# Fitting a nanobody to a DUF309 protein

Our target was a DUF309 domain-containing protein from Pseudomonadota.

Target sequence: MHYLWQWDELAQHWNNNEFQEVHDWLNERWSKVVKASPAGDKDPDARFIQGLAFAALALYFTQDGNQEGACLLLDDALMVLPQYAPSHMGIMVEPILETLHTLRPAISLLGPDDECPFQPFVYNKLMFDRGQYQHG

Starting nanobody, numbered sequentially along the chain: QVQLQESGGGLVQAGGSLRLSCAASGRNLNISVMAWFRQTPGKEREFVAAIAGPRDVELYADSVKGRLTISRGNAKNTVSLQMNVLKPDDTAVYYCAAVDEPGGRLDDYWGQGTQVTVSS

In silico complex, binder last:
């Protein structure tokens, strides 16, 4: 099965800040990779998808105003995703890392009662390896 | 290890403008975020604005959007807050804050504060 159409759906949700949908989409993909891989949940692609899901859920918590949850998931994503730079599975990792590295220290200054002021336009769009993805 | 010095506070009439400034100093600075917070008497310190990351992403509290503008200097060790259309409710001590990451650890620092008083 060719997966290019599925990447377009992921990008549409990500680029419209629909991070709950992103997380759900990634979990379904994660399950398929784990089931198909002899390495199971230790498969490098499964691990990468897990890192993306952590990032997506962190961004969702930032929008929802859950600072503590956002910090935990940002830390989880930053533990996993850097090893996949500059790109993996056709997805550019550095733009995602830039967003996470921007948010993590900014949230650290906020107290539990502070507003979480992160607007949709703060987040980098999902970017693809140009050799794999043409859009015209 | 990082010291922050605010300036630019003062007394201004409602509808007026002020520009606050803050400079970070120290060894081996890697300032990833600079921010402004404010505190009114009897209330908790609240977030006002921050500027973060290599692209200088601007973050604002809803109460100040459209009236306040944060900017950062070229070396990313200074931050300014341009305050326009000031209201009596903007009266507060304004604190500069910064996050430094020289060793990969997030260390936050706070200035002493500068008073802004907006008269009606």
């Amino acid at each position: 099965m060719h997966y290019l159409w599925q990447w377009d759906e992921l990008a549409q949700h990500w680029n419209n800040n629909e991070f709950q949908e992103v997380h759900d989409w990634l979990n379904e993909r994660w399950s398929k990779v784990v089931k198909a891989s002899p390495a199971g949940d230790k498969d490098p692609d499964a691990r990468f998808i897990q890192g993306l899901a952590f990032a997506a859920l962190a961004l969702y918590f930032t929008q929802d105003g859950n600072q503590e949850g956002a910090c935990l998931l940002l830390d989880d994503a930053l533990m996993v995703l850097p090893q996949y730079a500059p790109s993996h599975m056709g997805i550019m990792v550095e733009p995602i890392l830039e967003t996470l590295h921007t948010l993590r220290p900014a949230i650290s200054l906020l107290g539990p009662d502070d507003e979480c002021p992160f607007q949709p336009f703060v987040y980098n769009k999902l970017m693809f390896d140009r050799g794999q993805y043409q859009h015209g | 290890q990082v010291q922050l010095q605010e300036s630019g506070g003062g007394l201004v009439q409602a509808g007026g403008s002020l520009r606050l400034s803050c400079a970070a100093s120290g060894r081996n600075l890697n300032i990833s975020v600079m921010a402004w917070f404010r505190q009114t008497p009897g209330k908790e310190r609240e977030f006002v604005a921050a500027i973060a990351g290599p692209r200088d992403v601007e973050l604002y509290a809803d109460s100040v959007k459209g009236r306040l503008t944060i900017s950062r200097g070229n070396a990313k060790n200074t931050v300014s807050l341009q305050m326009n259309v000031l209201k009596p409710d903007d009266t507060a001590v304004y604190y500069c804050a910064a996050v430094d990451e020289p060793g990969g650890r997030l260390d936050d620092y706070w200035g002493q504060g500068t008073q802004v008083t907006v008269s009606s």

All the structures and binding effects here came from computation, and none from experiment.

## CDR3 and CDR2 along the target's helices

We began with P102R and D108P, both in the binder's CDR3, and the modelled interface improved. Position 102 had no stable contact as proline or arginine. Asp108 had rested against the target's Leu109, which the new proline only grazed, and the binder's Val33 now reached that leucine. Removing a charge from beside a hydrophobic side chain may have helped, but neither swap was tested alone. This pair became the baseline.

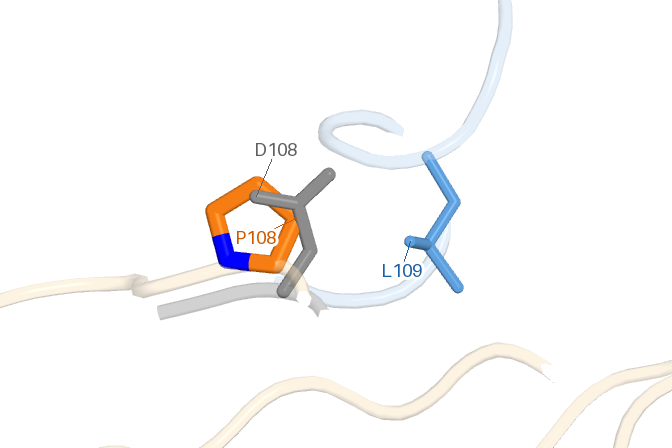
D108P is shown beside target Leu109, with the old side chain in gray, the new one in orange and the target in blue. Dashes in these pictures mark polar contacts in a single prediction; the discussion ignores those that don't recur across predictions.

With P54M in CDR2 and E101Y in CDR3, the modelled interface deteriorated sharply. Pro54 had lain against the target's Glu98 and His101, while Glu101 had skimmed target Pro105. The variant could not be placed reliably on the target, so there were no new contacts to interpret.

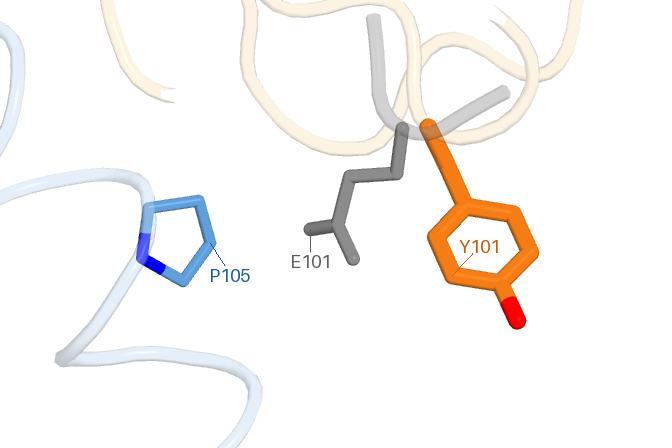
E101Y appears near target Pro105, with the variant laid onto the baseline's pose.

V57L added one carbon to a CDR2 side chain, and the modelled interface deteriorated. Leucine met the target's Thr102 just as valine had. Elsewhere, the binder's Val33 lost target Leu109 and its Leu59 lost target Pro117, which suggested that the longer side chain had nudged the binder out of position.

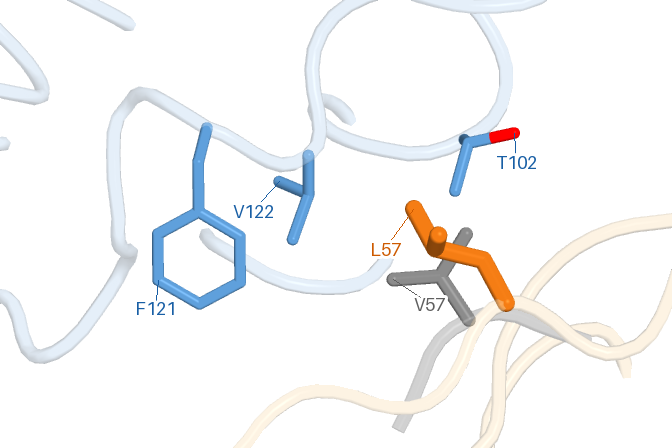
V57L is shown with target Thr102, Phe121 and Val122.

Nearby in CDR2, L59T made the modelled interface deteriorate badly. Leucine had covered the target's Pro117 and Phe118, whereas threonine met Phe118 and Phe121. The binder's Phe47 also came away from target Leu110, and its Val57 from target Thr102. A short, polar side chain was probably a poor substitute on this hydrophobic loop.

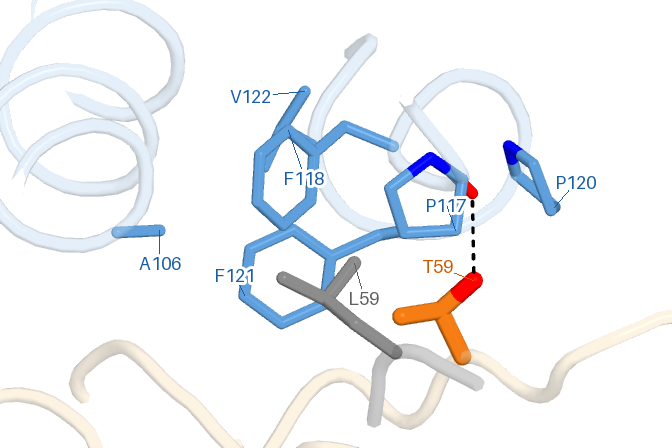
L59T is shown among target residues including Pro117, Phe118 and Phe121.

Next came A52W, P54Y and E58N, all in CDR2, and the modelled interface deteriorated severely. Ala52 had been just within reach of the target's Thr102 and Ala106, and Glu58 of its Phe121, while Pro54 had sat against the helix. No dependable binding arrangement emerged. Two new aromatic rings may have crowded that helix, though no single swap could be blamed.

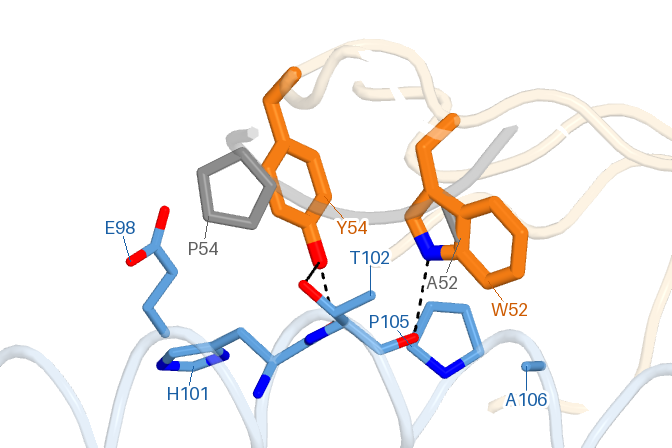
P54Y and A52W are shown with target Glu98, His101, Thr102, Pro105 and Ala106.

## Around the target's Pro105 and Leu109

In CDR3, V99L caused a large deterioration of the modelled interface. Valine had touched both Pro105 and Leu109 on the target, but leucine kept only Pro105. The binder's Leu106 also lost its hold on target Arg104 and Pro105. Since valine and leucine are both hydrophobic, size or shape was the likely problem.

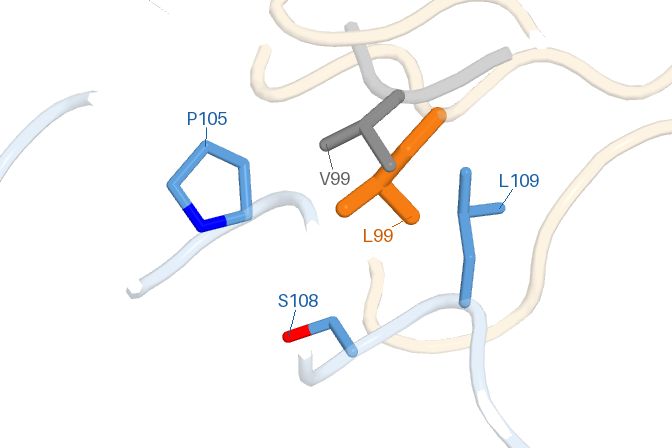
V99L is shown with target Pro105, Ser108 and Leu109.

The modelled interface deteriorated under the CDR3 swaps L106E and P108D. Leu106 had spanned the target's Arg104 and Pro105. Glutamate kept only the proline and formed no salt bridge with the arginine, while the restored Asp108 again lay against target Leu109. Carboxylates are costly to strip of water, which may have counted against this pair.

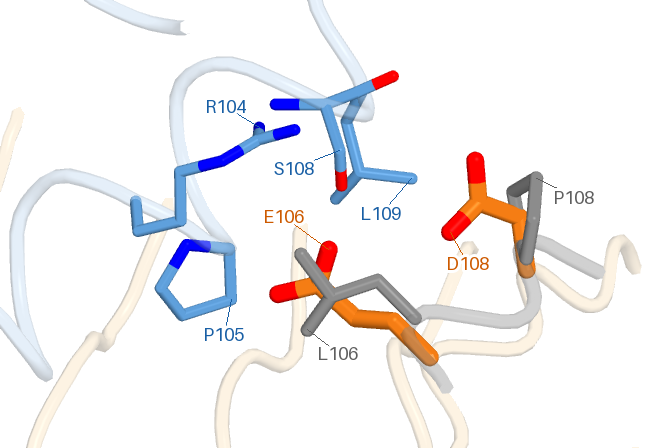
L106E and P108D are shown with target Arg104, Pro105, Ser108 and Leu109.

After A98V, also in CDR3, the modelled interface deteriorated. Both alanine and valine only brushed the target's Leu109. Over in CDR2, Val57 and Leu59 gained target Val122, and Leu59 left target Pro117. These mixed changes offered no clear explanation.

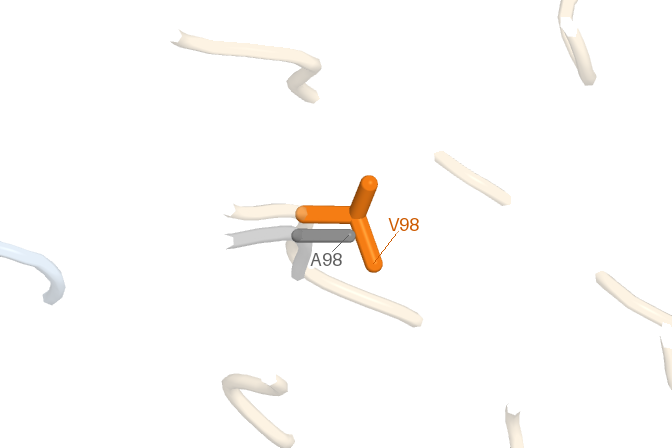
A98V is shown with no target residue close enough to be drawn.

When L59Y in CDR2 was combined with V99W and L106Y in CDR3, the modelled interface deteriorated steeply. The original side chains had all engaged the target: Leu59 at Pro117 and Phe118, Val99 at Pro105 and Leu109, and Leu106 at Arg104 and Pro105. With aromatic rings in their places, no credible complex was predicted, perhaps because of their combined bulk.

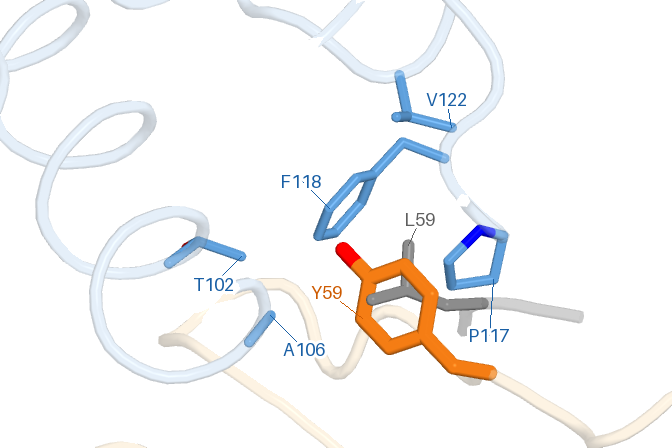
L59Y is shown with target Thr102, Ala106, Pro117, Phe118 and Val122.

V33A trimmed a CDR1 side chain, and the modelled interface improved. Alanine gave up valine's contact with the target's Ala106 but kept Pro105 and Leu109. The binder's Ala35 took over from its Ala97 against Leu109, and its Leu106 traded contact with Pro105 for a backbone hydrogen bond to target Ser108. The smaller side chain may have let the helix settle more comfortably. Ala33 joined the baseline.

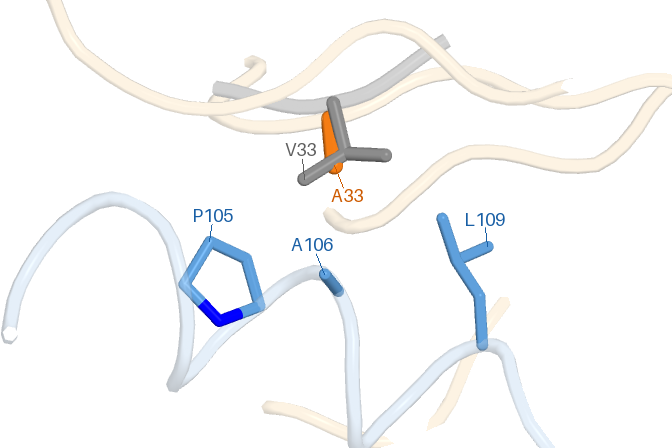
V33A is shown with target Pro105, Ala106 and Leu109.

## CDR2 and the target's Thr102

With G53S in CDR2, the modelled interface deteriorated drastically. Glycine had made glancing contact with the target's His101 and Thr102, and the serine variant had no trustworthy placement. There may have been little room for a side chain, or the loop may have needed the backbone angles that glycine adopts easily.

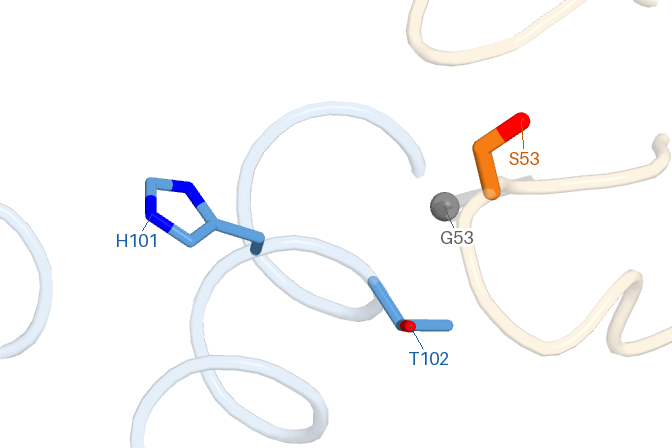
G53S is shown beside target His101 and Thr102.

V57F brought a large deterioration in the modelled interface. Phenylalanine kept valine's contact with the target's Thr102 and added Phe121 and Val122, so the contacts alone did not explain the result. Taken with V57L, it suggested that this position preferred a compact side chain.

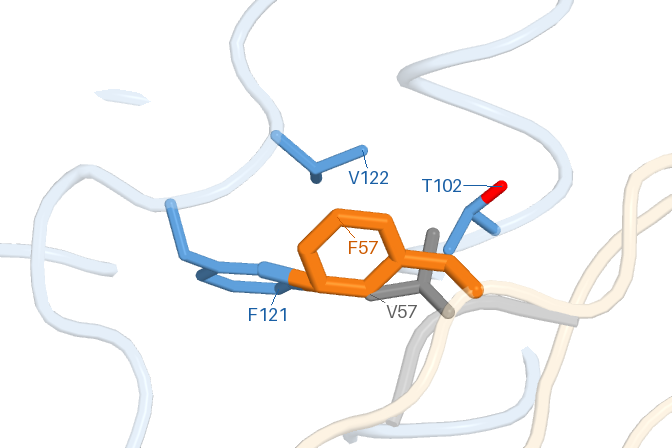
V57F is shown with target Thr102, Phe121 and Val122.

The next variant carried G53R and R55M in CDR2 with L106A in CDR3, and its modelled interface deteriorated greatly. Arg53 and Met55 each made a backbone hydrogen bond with the target's Thr102, and the methionine also lay against Glu98, Thr99 and Asn124. However, Arg55's salt bridge to target Glu98 was gone, and the binder's Ala106 kept none of leucine's contacts. Those losses, along with the loss of the glycine, may have outweighed the gains.

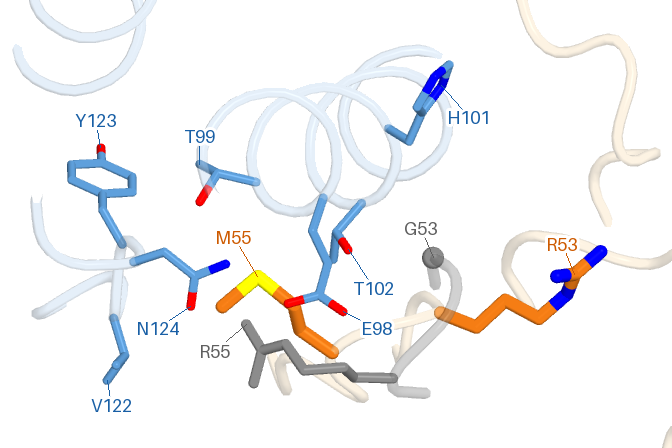
R55M and G53R are shown among target residues including Glu98, Thr99, Thr102 and Asn124.

Pairing A35P in CDR1 with P54I in CDR2 made the modelled interface deteriorate severely. Ala35 had rested on the target's Leu109, and Pro54 on its Glu98 and His101. The variant found no convincing position. Adding one proline and removing another could have disturbed the backbone at either site.

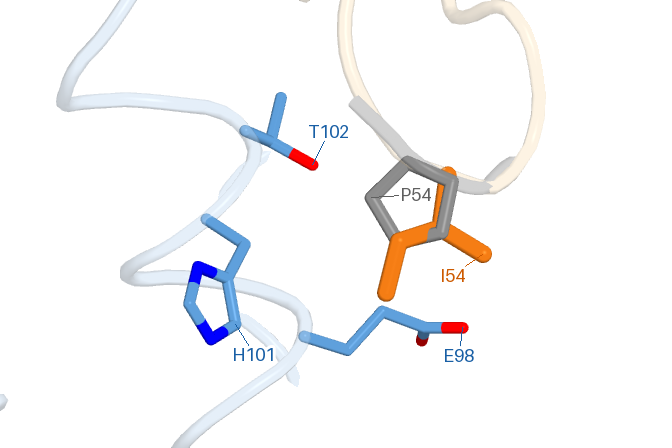
P54I appears near target Glu98, His101 and Thr102, with the variant laid onto the baseline's pose.

G53F put an aromatic ring into CDR2, and the modelled interface deteriorated sharply. Where glycine had lightly touched the target's His101 and Thr102, phenylalanine left the whole arrangement uncertain. Serine had fared similarly, which pointed to a need for glycine itself.

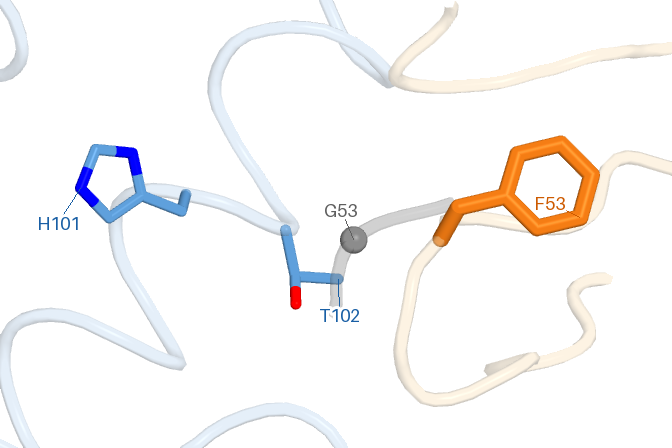
G53F appears near target His101 and Thr102, overlaid on the baseline's pose.

## CDR1 and its neighbours on the helix

Following S32Y in CDR1, the modelled interface deteriorated badly. Serine had sat against the target's Pro105, and no reliable complex was predicted with tyrosine. The ring was probably too large for that spot.

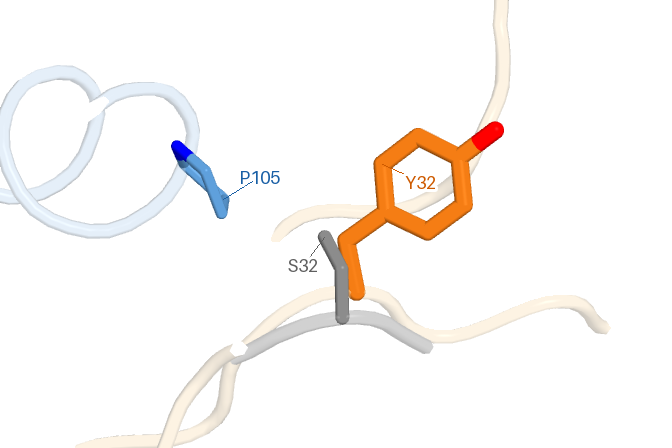
S32Y is shown beside target Pro105.

S32A, A52T and V99A changed one residue in each CDR, and the modelled interface improved. Ala32 kept the target's Pro105, and Ala99 kept both Pro105 and Leu109. Where Ala52 had hardly reached target Thr102 and Ala106, threonine fitted against both and hydrogen-bonded to the Thr102 backbone. The binder's Leu106 regained Pro105 but lost its hydrogen bond to target Ser108. Filling a small gap while easing crowding nearby was a plausible explanation, though the swaps were not tested separately. All three entered the baseline.

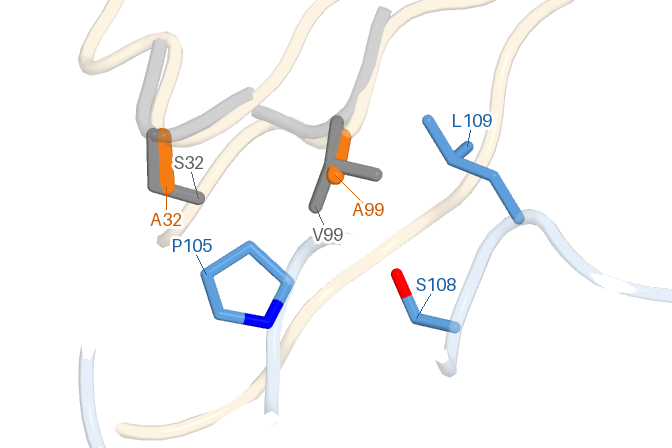
V99A and S32A are shown with target Pro105, Ser108 and Leu109.

With A35Y in CDR1, the modelled interface deteriorated steeply. Alanine had only skimmed the target's Leu109, and the tyrosine variant could not be positioned with any certainty. A light contact apparently did not mean there was room for a ring.

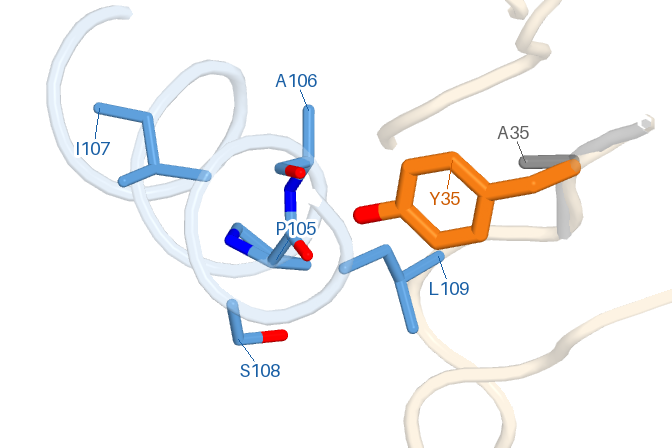
A35Y appears near target Pro105 through Leu109, with the variant laid onto the baseline's pose.

## The whole interface

The best design carried S32A, V33A, A52T, V99A, P102R and D108P. Its modelled interface was greatly improved over the start and was predicted with confidence.

Final sequence: QVQLQESGGGLVQAGGSLRLSCAASGRNLNIAAMAWFRQTPGKEREFVAAITGPRDVELYADSVKGRLTISRGNAKNTVSLQMNVLKPDDTAVYYCAAADERGGRLDPYWGQGTQVTVSS

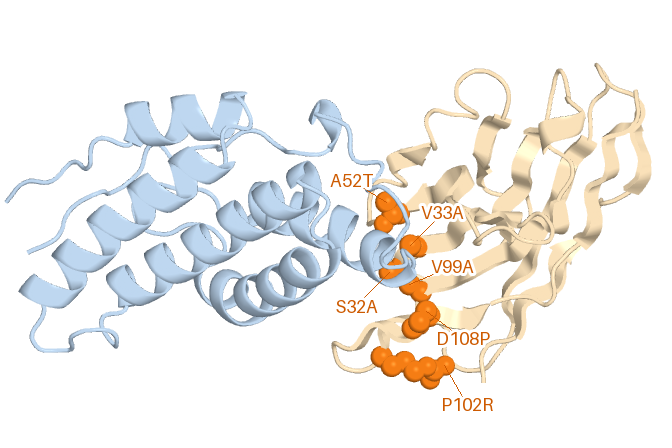
The final complex is shown with the target in pale blue, the binder in pale orange and the side chains that differ from the start as orange spheres.

So what did this target want? The predictions favored small side chains facing its Pro105 and Leu109, with alanine at binder positions 32, 33, 35, 97 and 99. Larger hydrophobic residues surrounded them: framework Phe37 and Phe47 on target Leu110, Leu59 on target Pro117 and Phe118, and Leu106 on target Arg104 and Pro105. In CDR2, they favored Gly53, Pro54 and a compact Val57, with Thr52 hydrogen-bonded to the target's Thr102 backbone and Arg55 paired with its Glu98.

The predictions went against replacing the binder's Gly53, enlarging its residues at 57, 98 or 99, and putting polar side chains at 59 or 106, although 106 was only changed alongside other swaps. Every variant that introduced an aromatic ring had a much poorer modelled interface, even when the ring touched more of the target.